Worked cases in minibinder design against a putative restriction endonuclease domain

The target is a putative restriction endonuclease domain-containing protein from Pseudonocardia.

Target sequence: MSPSPGSPHRKLSFRLCYLFERARPDDLDVFEAVNVRLGPDRILIPDLAVVDAGPGIDPDAVVWEARHVRLVVGINTAIDRANRQSTADQVKPALYAAAGIGHLLRIDLTAAGPDATGYALRDGRWVETARARPGEELVLDAPVPLTTNLAALLAARRLPG

Starting minibinder: MTTEEKFQAILAFAKEQGYTSDSPRSELKARSLDIKEKYGISNIEAMKIHLHVFGRLWEEELQ

The two are predicted to dock like this:
């Protein structure tokens, strides 16, 4: 098993982060791989987080308190997906929900392409609000409106014709 | 220097060195330290500038 620092996961994470950066309003910010504190002794590192920005918010924060996190994004590899029944795969979304984070985007990297489900937190439970199977367009409304084809974010450069 | 001028300086350096949107981002961070010092680019500014530099490279590659 080779280490995979520059593979589809990294490319998708960066390009999605850039799309969020271009789409975000001035009162929100976006970061890759930041520490999110969910409790006194619990820090998780989502692939992306959309967070509060503006007066009174330290953009250099080493740790982001959950109350300032509006969306977390998790990108799962084939290895992670094979371990889907693992405790970690079931525990993380529940921890985000318990901390009151309002939105979750789950992306599974499959052989057919990225497979995404977006959720909003309603009464302590994740409610599906968006779905994009491989090849389909992902449409997100909140906290940052974004429409994108995730498979296109992984495409190699091609010259027309 | 304005934020735009700082961005353009790092973008020009990346293009001169042959970076593409798929190039190692950590490598650009390491190789642009002199530029960051010269122009007073803070770590937070650098993080966002690099996101925009690689994003711009990607957009140009799609055209």
């Amino acid at each position: 098993m080779s280490p995979s620092p520059g593979s589809p996961h990294r490319k998708l994470s960066f390009r999605l982060c850039y799309l969020f950066e271009r789409a975000r309003p001035d009162d929100l910010d976006v970061f890759e791989a930041v520490n999110v504190r969910l409790g006194p002794d619990r820090i998780l590192i989502p692939d992306l987080a959309v967070v509060d920005a503006g007066p009174g918010i330290d953009p250099d924060a080493v740790v982001w308190e959950a109350r300032h996190v509006r969306l977390v994004v998790g990108i799962n590899t084939a290895i992670d997906r094979a371990n889907r029944q693992s405790t970690a795969d079931q525990v993380k979304p529940a921890l985000y929900a318990a901390a009151g984070i309002g939105h979750l985007l789950r992306i599974d990297l499959t052989a057919a392409g990225p497979d995404a489900t977006g959720y909003a937190l309603r009464d302590g439970r994740w409610v599906e609000t968006a779905r994009a199977r491989p090849g389909e367009e992902l449409v997100l409304d909140a906290p940052v409106p974004l429409t994108t084809n995730l498979a296109a974010l992984l495409a190699a450069r091609r010259l027309p014709g | 220097m304005t934020t735009e001028e700082k961005f353009q300086a790092i973008l020009a350096f990346a293009k001169e060195q042959g970076y593409t949107s798929d190039s190692p981002r950590s490598e650009l961070k390491a190789r642009s330290l002199d530029i960051k010092e010269k122009y007073g680019i803070s770590n937070i500014e650098a993080m966002k500038i690099h996101l925009h530099v690689f994003g711009r490279l990607w957009e140009e590659e799609l055209q």

All structures and binding effects here are computed rather than measured.

Is the M47W/F54V/W58R mutant expected to keep, gain or lose binding? It is predicted to lose heavily, with no reliable bound arrangement. The binder's third helix originally sets Met47 against target Phe31, Phe54 against Phe14, and Trp58 against Arg15, Tyr18, Leu19 and Leu153. Exchanging that broad ring for a positive charge near Arg15 could be costly, but the three replacements cannot be separated. The starting design remains the incumbent, the best so far.

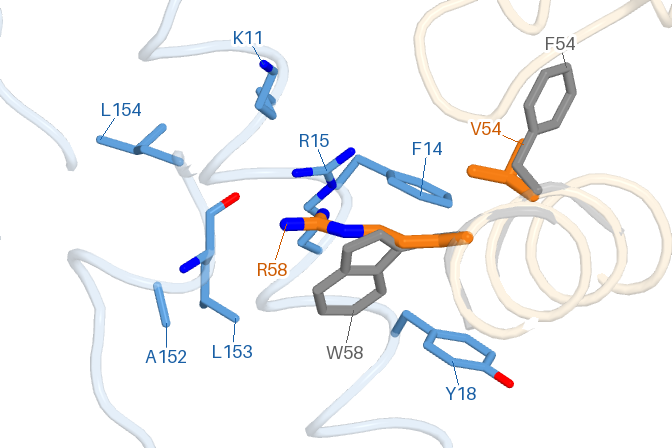
W58R and F54V overlaid on the incumbent's pose near target Phe14, Arg15 and Tyr18, with old side chains gray, new ones orange and target residues blue. Here and below, any dashes link polar atoms that lie close in one sampled model; only those that persist from model to model count as bonds in the text.

Does R25I/L51M/E61S improve affinity? No, predicted affinity drops. In the binder's second helix, Ile25 still touches target Phe14 but cannot form arginine's salt bridge to Glu32. Met51 keeps target Phe14 and Glu21 while losing Cys17 and Tyr18, and Ser61 retains the contact with Arg157. The binder shifts, and the missing charge pair may contribute to the decline.

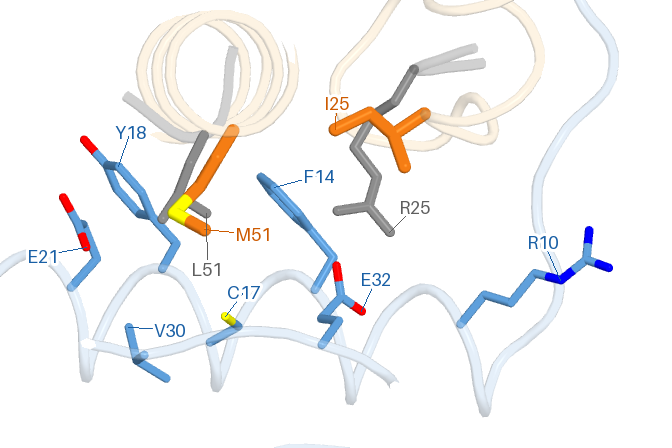
L51M and R25I with target Phe14, Cys17, Tyr18, Glu21 and Glu32.

How does L51I/E61H alter recognition of the target? Modelled recognition improves. Branched Ile51 touches only target Cys17 and Glu21, where leucine also reached Phe14 and Tyr18, and His61 in the tail merely grazes Arg157 and Arg158. The binder repositions, giving up some contacts, including a hydrogen bond to target Arg15, while its Ser42 and Asn43 gain hydrogen bonds to the backbone of target Pro59. That new attachment may explain the benefit. Both replacements enter the incumbent.

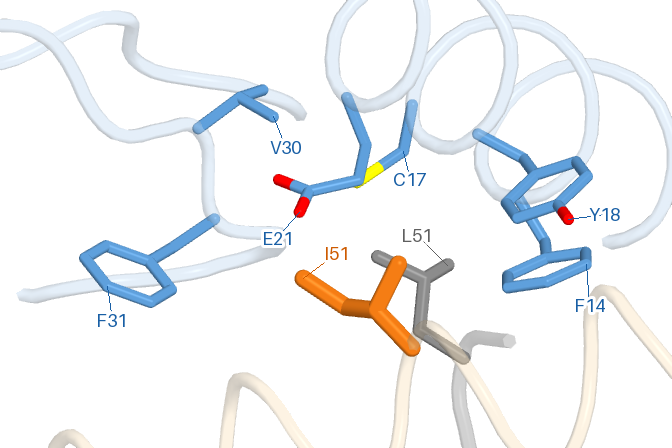
L51I with target Phe14, Cys17, Tyr18 and Glu21.

Is K48I/F54R likely to gain or lose affinity? Neither, as predicted affinity holds. Binder Ile48 stays against target Phe31, shedding both a salt bridge to Asp29 and an unfavorable approach to Arg24. Binder Arg54 still lies against target Phe14 and adds a salt bridge to Glu32. These effects may cancel, and the incumbent stays.

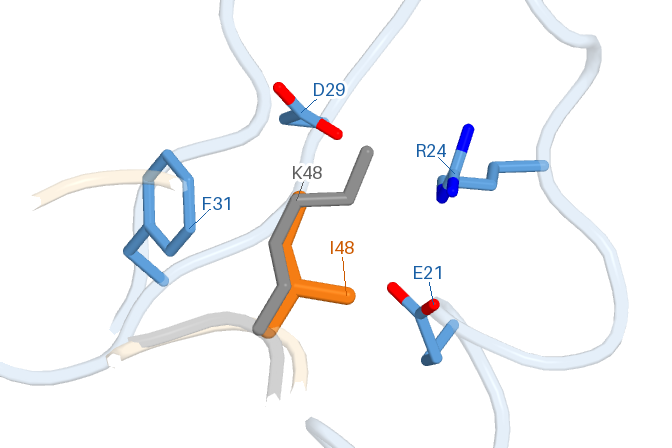
K48I with target Glu21, Arg24, Asp29 and Phe31.

Should S26D/I44L keep, gain or lose binding? It is expected to keep it. Neither residue at binder position 26 engages the target steadily. Leu44, early in the third helix, preserves isoleucine's contacts with target Pro59 and Trp64 and adds Phe31, although binder Ser42 loses its hydrogen bond to Pro59. Either aliphatic shape seems acceptable here, and nothing is carried forward.

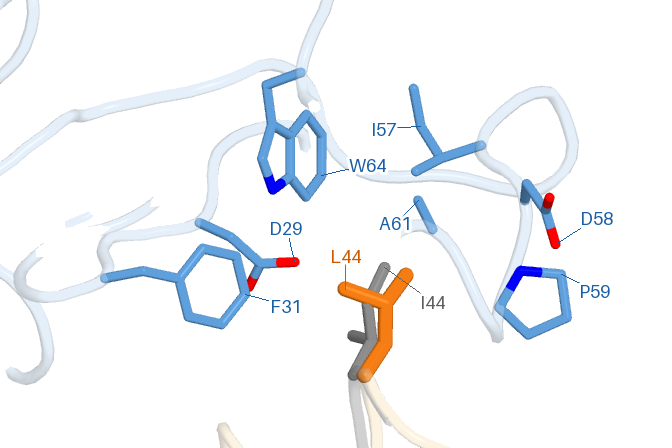
I44L with target Phe31, Pro59 and Trp64.

Would F54I/H61D raise affinity? No, computed affinity falls. Binder Ile54 still meets target Phe14, though without an aromatic face, and Asp61 only brushes Arg157 and Leu159. Binder Trp58 also loses its contacts with target Arg158, Leu159 and Pro160. Looser packing around the tryptophan is a plausible cause, attributable to neither replacement alone.

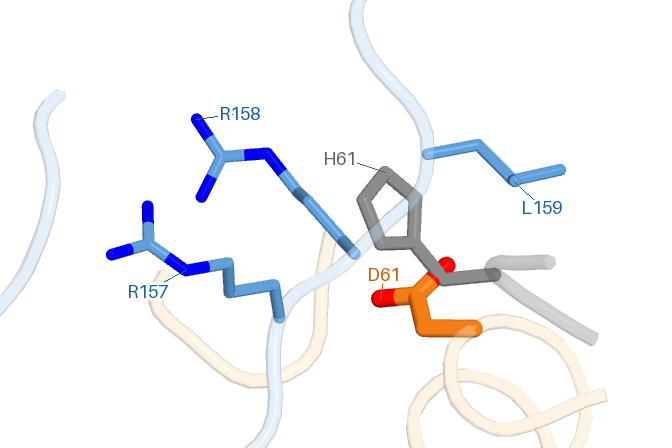
H61D with target Arg157, Arg158 and Leu159.

What does S42F/M47V/I51K do to recognition? Predicted recognition worsens sharply, leaving no dependable pose. In the incumbent, Ser42 hydrogen-bonds to the backbone of target Pro59, Met47 reaches Phe31 and Trp64, and Ile51 rests on Cys17 and Glu21. Phenylalanine lacks the hydroxyl, valine has less reach, and lysine brings charge to a packing site. Any of these could matter.

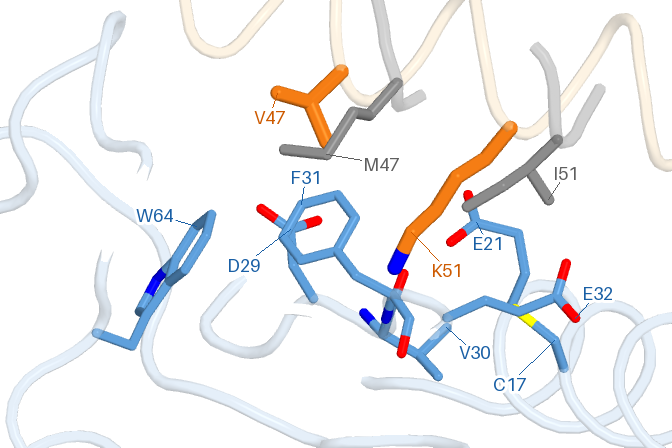
I51K and M47V overlaid on the incumbent's pose near target Cys17, Glu21, Phe31 and Trp64.

Will N43Y/H61R gain or lose affinity? It is likely to lose, by the prediction. Binder Tyr43 keeps the main-chain bonds to target Pro59 and Asp60 and touches Val62, but lacks asparagine's hydrogen bond to the Ala61 backbone. Binder Arg61 sits near target Arg15, where histidine grazed Arg157 and Arg158. The lost bond and the meeting of like charges both suggest a cost.

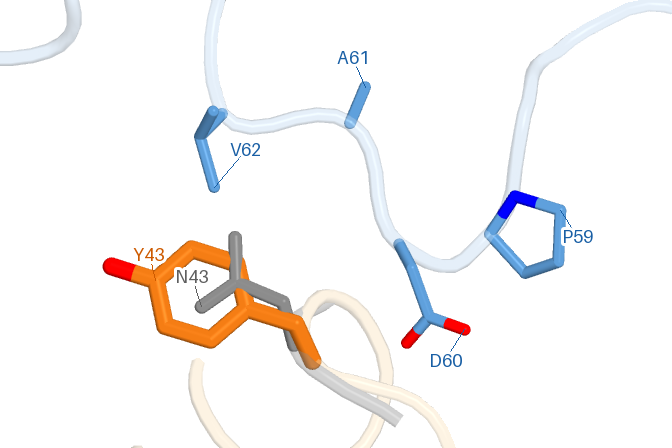
N43Y with target Pro59, Asp60, Ala61 and Val62.

Is T20N/E59K/L62V expected to keep, gain or lose binding? It is predicted to gain. Binder loop positions 20 and 62 have no stable target contact before or after. Lys59, late in the third helix, keeps target Leu159 but gives up glutamate's hydrogen bond and packing with Tyr18. These local changes do not explain the gain, but elsewhere binder Tyr19 and Pro24 meet target Pro3 and Ser4, and binder Arg25 bonds to the Arg10 backbone. All three replacements join the incumbent.

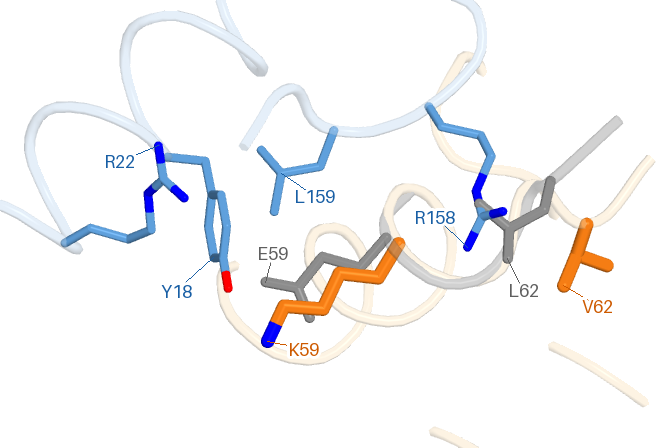
E59K and L62V with target Tyr18, Arg22, Arg158 and Leu159.

Does F54L/W58Y improve affinity? No, predicted affinity falls steeply and no convincing complex emerges. The incumbent's Phe54 covers target Phe14, while Trp58 spans Arg15, Tyr18, Leu153 and Arg158 through Pro160. Both replacements are smaller, so even these conservative exchanges may leave too little surface to hold the helix in place.

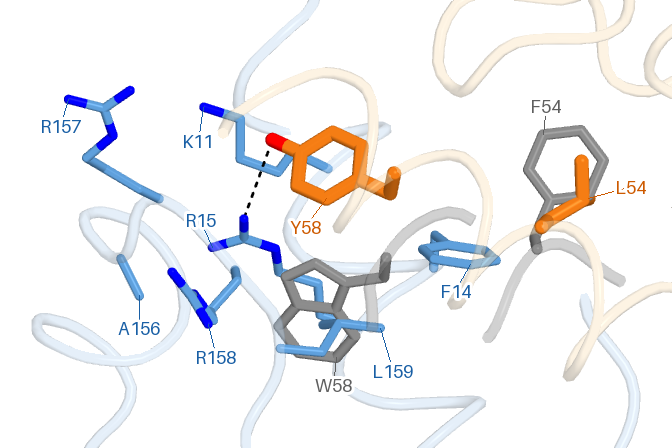
W58Y and F54L with target Phe14, Arg15, Arg158 and Leu159.

How does I44L/H50L/K59E affect recognition? Modelled recognition becomes much worse. Binder Leu44 gains target Phe31 and Asp60 but loses Trp64 and the backbone bond to Pro59, while position 50 still has no steady partner. Binder Glu59 exchanges target Leu159 for Tyr18 and a salt bridge to Arg22. Meanwhile binder Arg25 and Glu27 release target Arg10 and Ser4. Since I44L was tolerated earlier, its companions or the changed background may be responsible.

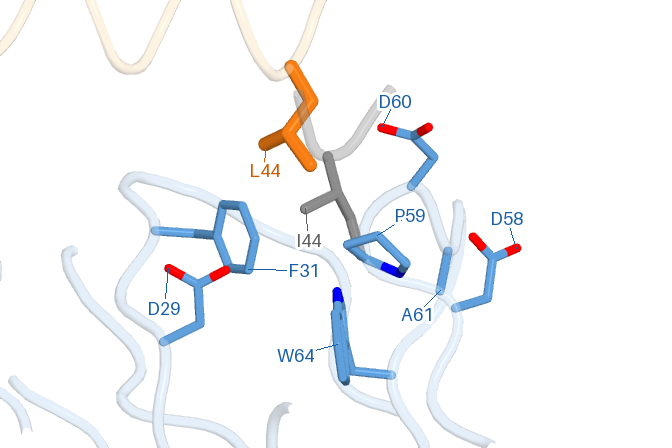
I44L with target Phe31, Pro59, Asp60 and Trp64.

Is Y19R/N43D likely to gain or lose affinity? A large loss is predicted, with no trustworthy placement of the binder. Its Tyr19 had rested on target Pro3, and its Asn43 had bonded to the stretch from Pro59 to Ala61. Aspartate cannot donate a side-chain hydrogen bond and would sit beside target Asp60, though losing the ring against Pro3 could also contribute.

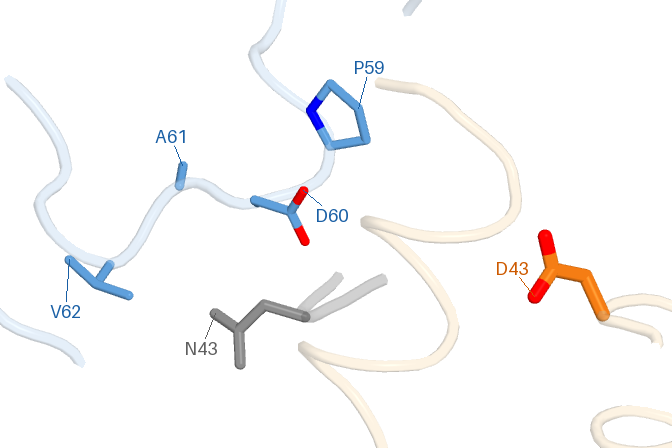
N43D overlaid on the incumbent's pose near target Pro59, Asp60 and Ala61.

Should N43M/K59E keep, gain or lose binding? It is expected to lose. Binder Met43 preserves the main-chain bonds but, like tyrosine, misses the bond to target Ala61. Binder Glu59 regains target Tyr18 and keeps Leu159, yet binder Tyr19 and Pro24 leave the target's N-terminal region. Both mutants restoring Glu59 lose contacts in that region, which hints at an indirect role for lysine without isolating it.

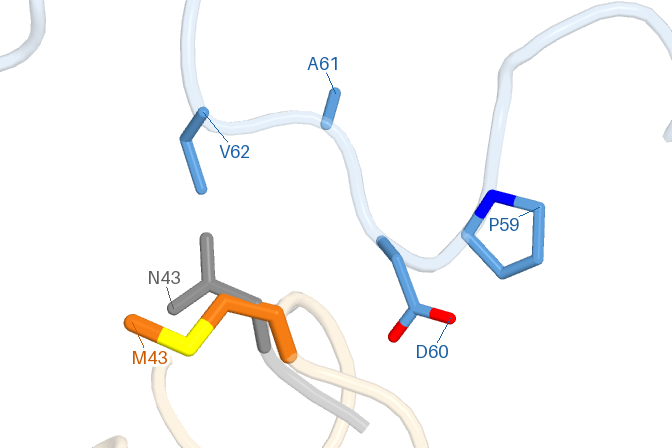
N43M with target Pro59, Asp60 and Ala61.

Would R25K/I44L/I51L raise affinity? No, computed affinity drops greatly. Binder Lys25 retains none of arginine's steady contacts with target Arg10, Phe14 and Glu32, suggesting that charge cannot stand in for the flat guanidinium group. Leu44 trades target Trp64 and the Pro59 backbone bond for Phe31. Leu51 adds target Phe14 to the Cys17, Tyr18 and Glu21 that isoleucine now touches, but binder Asp22 loses its salt bridge to target Lys11.

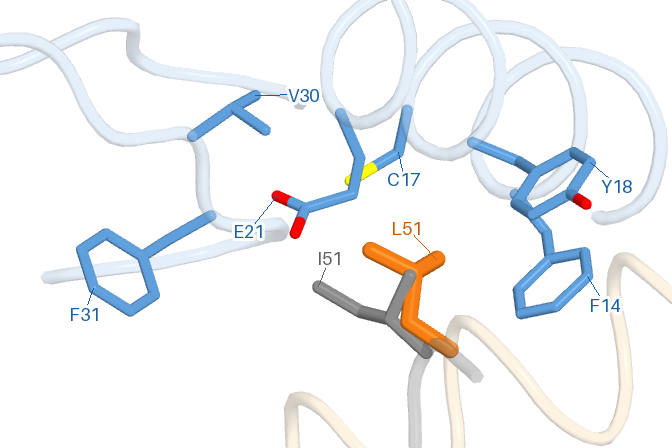
I51L with target Phe14, Cys17, Tyr18 and Glu21.

How does R31W/G55K change recognition? Predicted recognition deteriorates severely, and no pose is credible. The binder's Arg31, in the second helix, had hydrogen-bonded to the backbone of target Met1, and its Gly55 lay just against Phe14 and Tyr18. Tryptophan may be unable to replace that bond, and lysine may crowd a spot where glycine lets the helix approach closely.

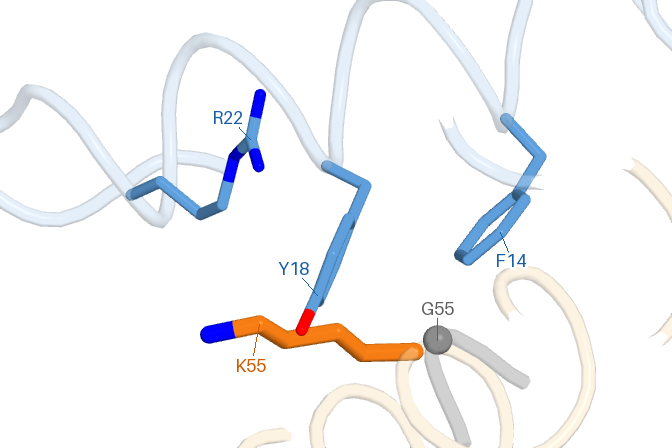
G55K overlaid on the incumbent's pose near target Phe14, Tyr18 and Arg22.

Will Y19Q/R25N/M47F gain or lose affinity? It is predicted to lose a great deal, with no well-defined complex. The replacements remove the binder's ring against target Pro3, shorten and neutralize the side chain that reached Arg10, Phe14 and Glu32, and put a rigid ring where flexible methionine met Phe31. Their separate costs are unknown.

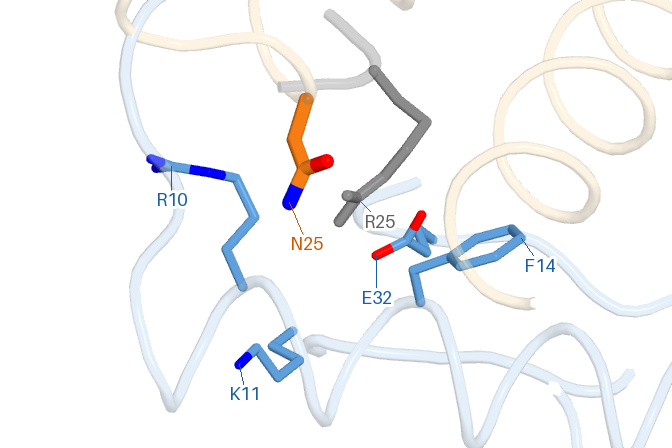
R25N overlaid on the incumbent's pose near target Arg10, Phe14 and Glu32.

The best design overall carries T20N/L51I/E59K/H61 in place of the original residues at those positions, together with L62V; written from the start, it is T20N/L51I/E59K/E61H/L62V. It is predicted to bind better than the starting design, through a confidently modelled interface.

Final sequence: MTTEEKFQAILAFAKEQGYNSDSPRSELKARSLDIKEKYGISNIEAMKIHIHVFGRLWKEHVQ

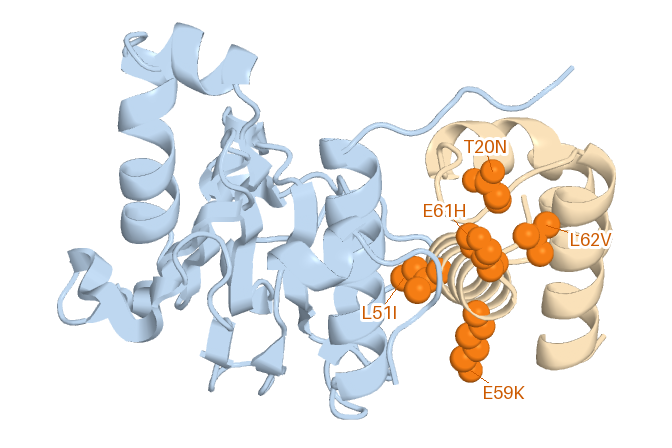
The final complex, with the target pale blue, the binder pale orange and side chains that differ from the start as orange spheres.

The predictions favor a third helix presenting large Trp58 to the target's Arg15, Tyr18 and C-terminal residues, Phe54 to Phe14, Ile51 to Cys17, Tyr18 and Glu21, and flexible Met47 to Phe31, with glycine at 55. They favor small polar Ser42 and Asn43, followed by aliphatic Ile44, along the target's Pro59 loop. Binder Arg25 links target Arg10, Phe14 and Glu32, Asp22 pairs with Lys11 and Arg15, and Tyr19 meets Pro3. Lys59 and His61 belong to the favored combinations, with the histidine ultimately hydrogen-bonding to target Arg157.

The predictions discourage shrinking binder Trp58, replacing Arg25 or Asn43, and placing like charges beside target Arg15 or Asp60, while K48I/F54R shows some room for exchange. Because every mutant combines replacements, these preferences remain inferences about individual positions.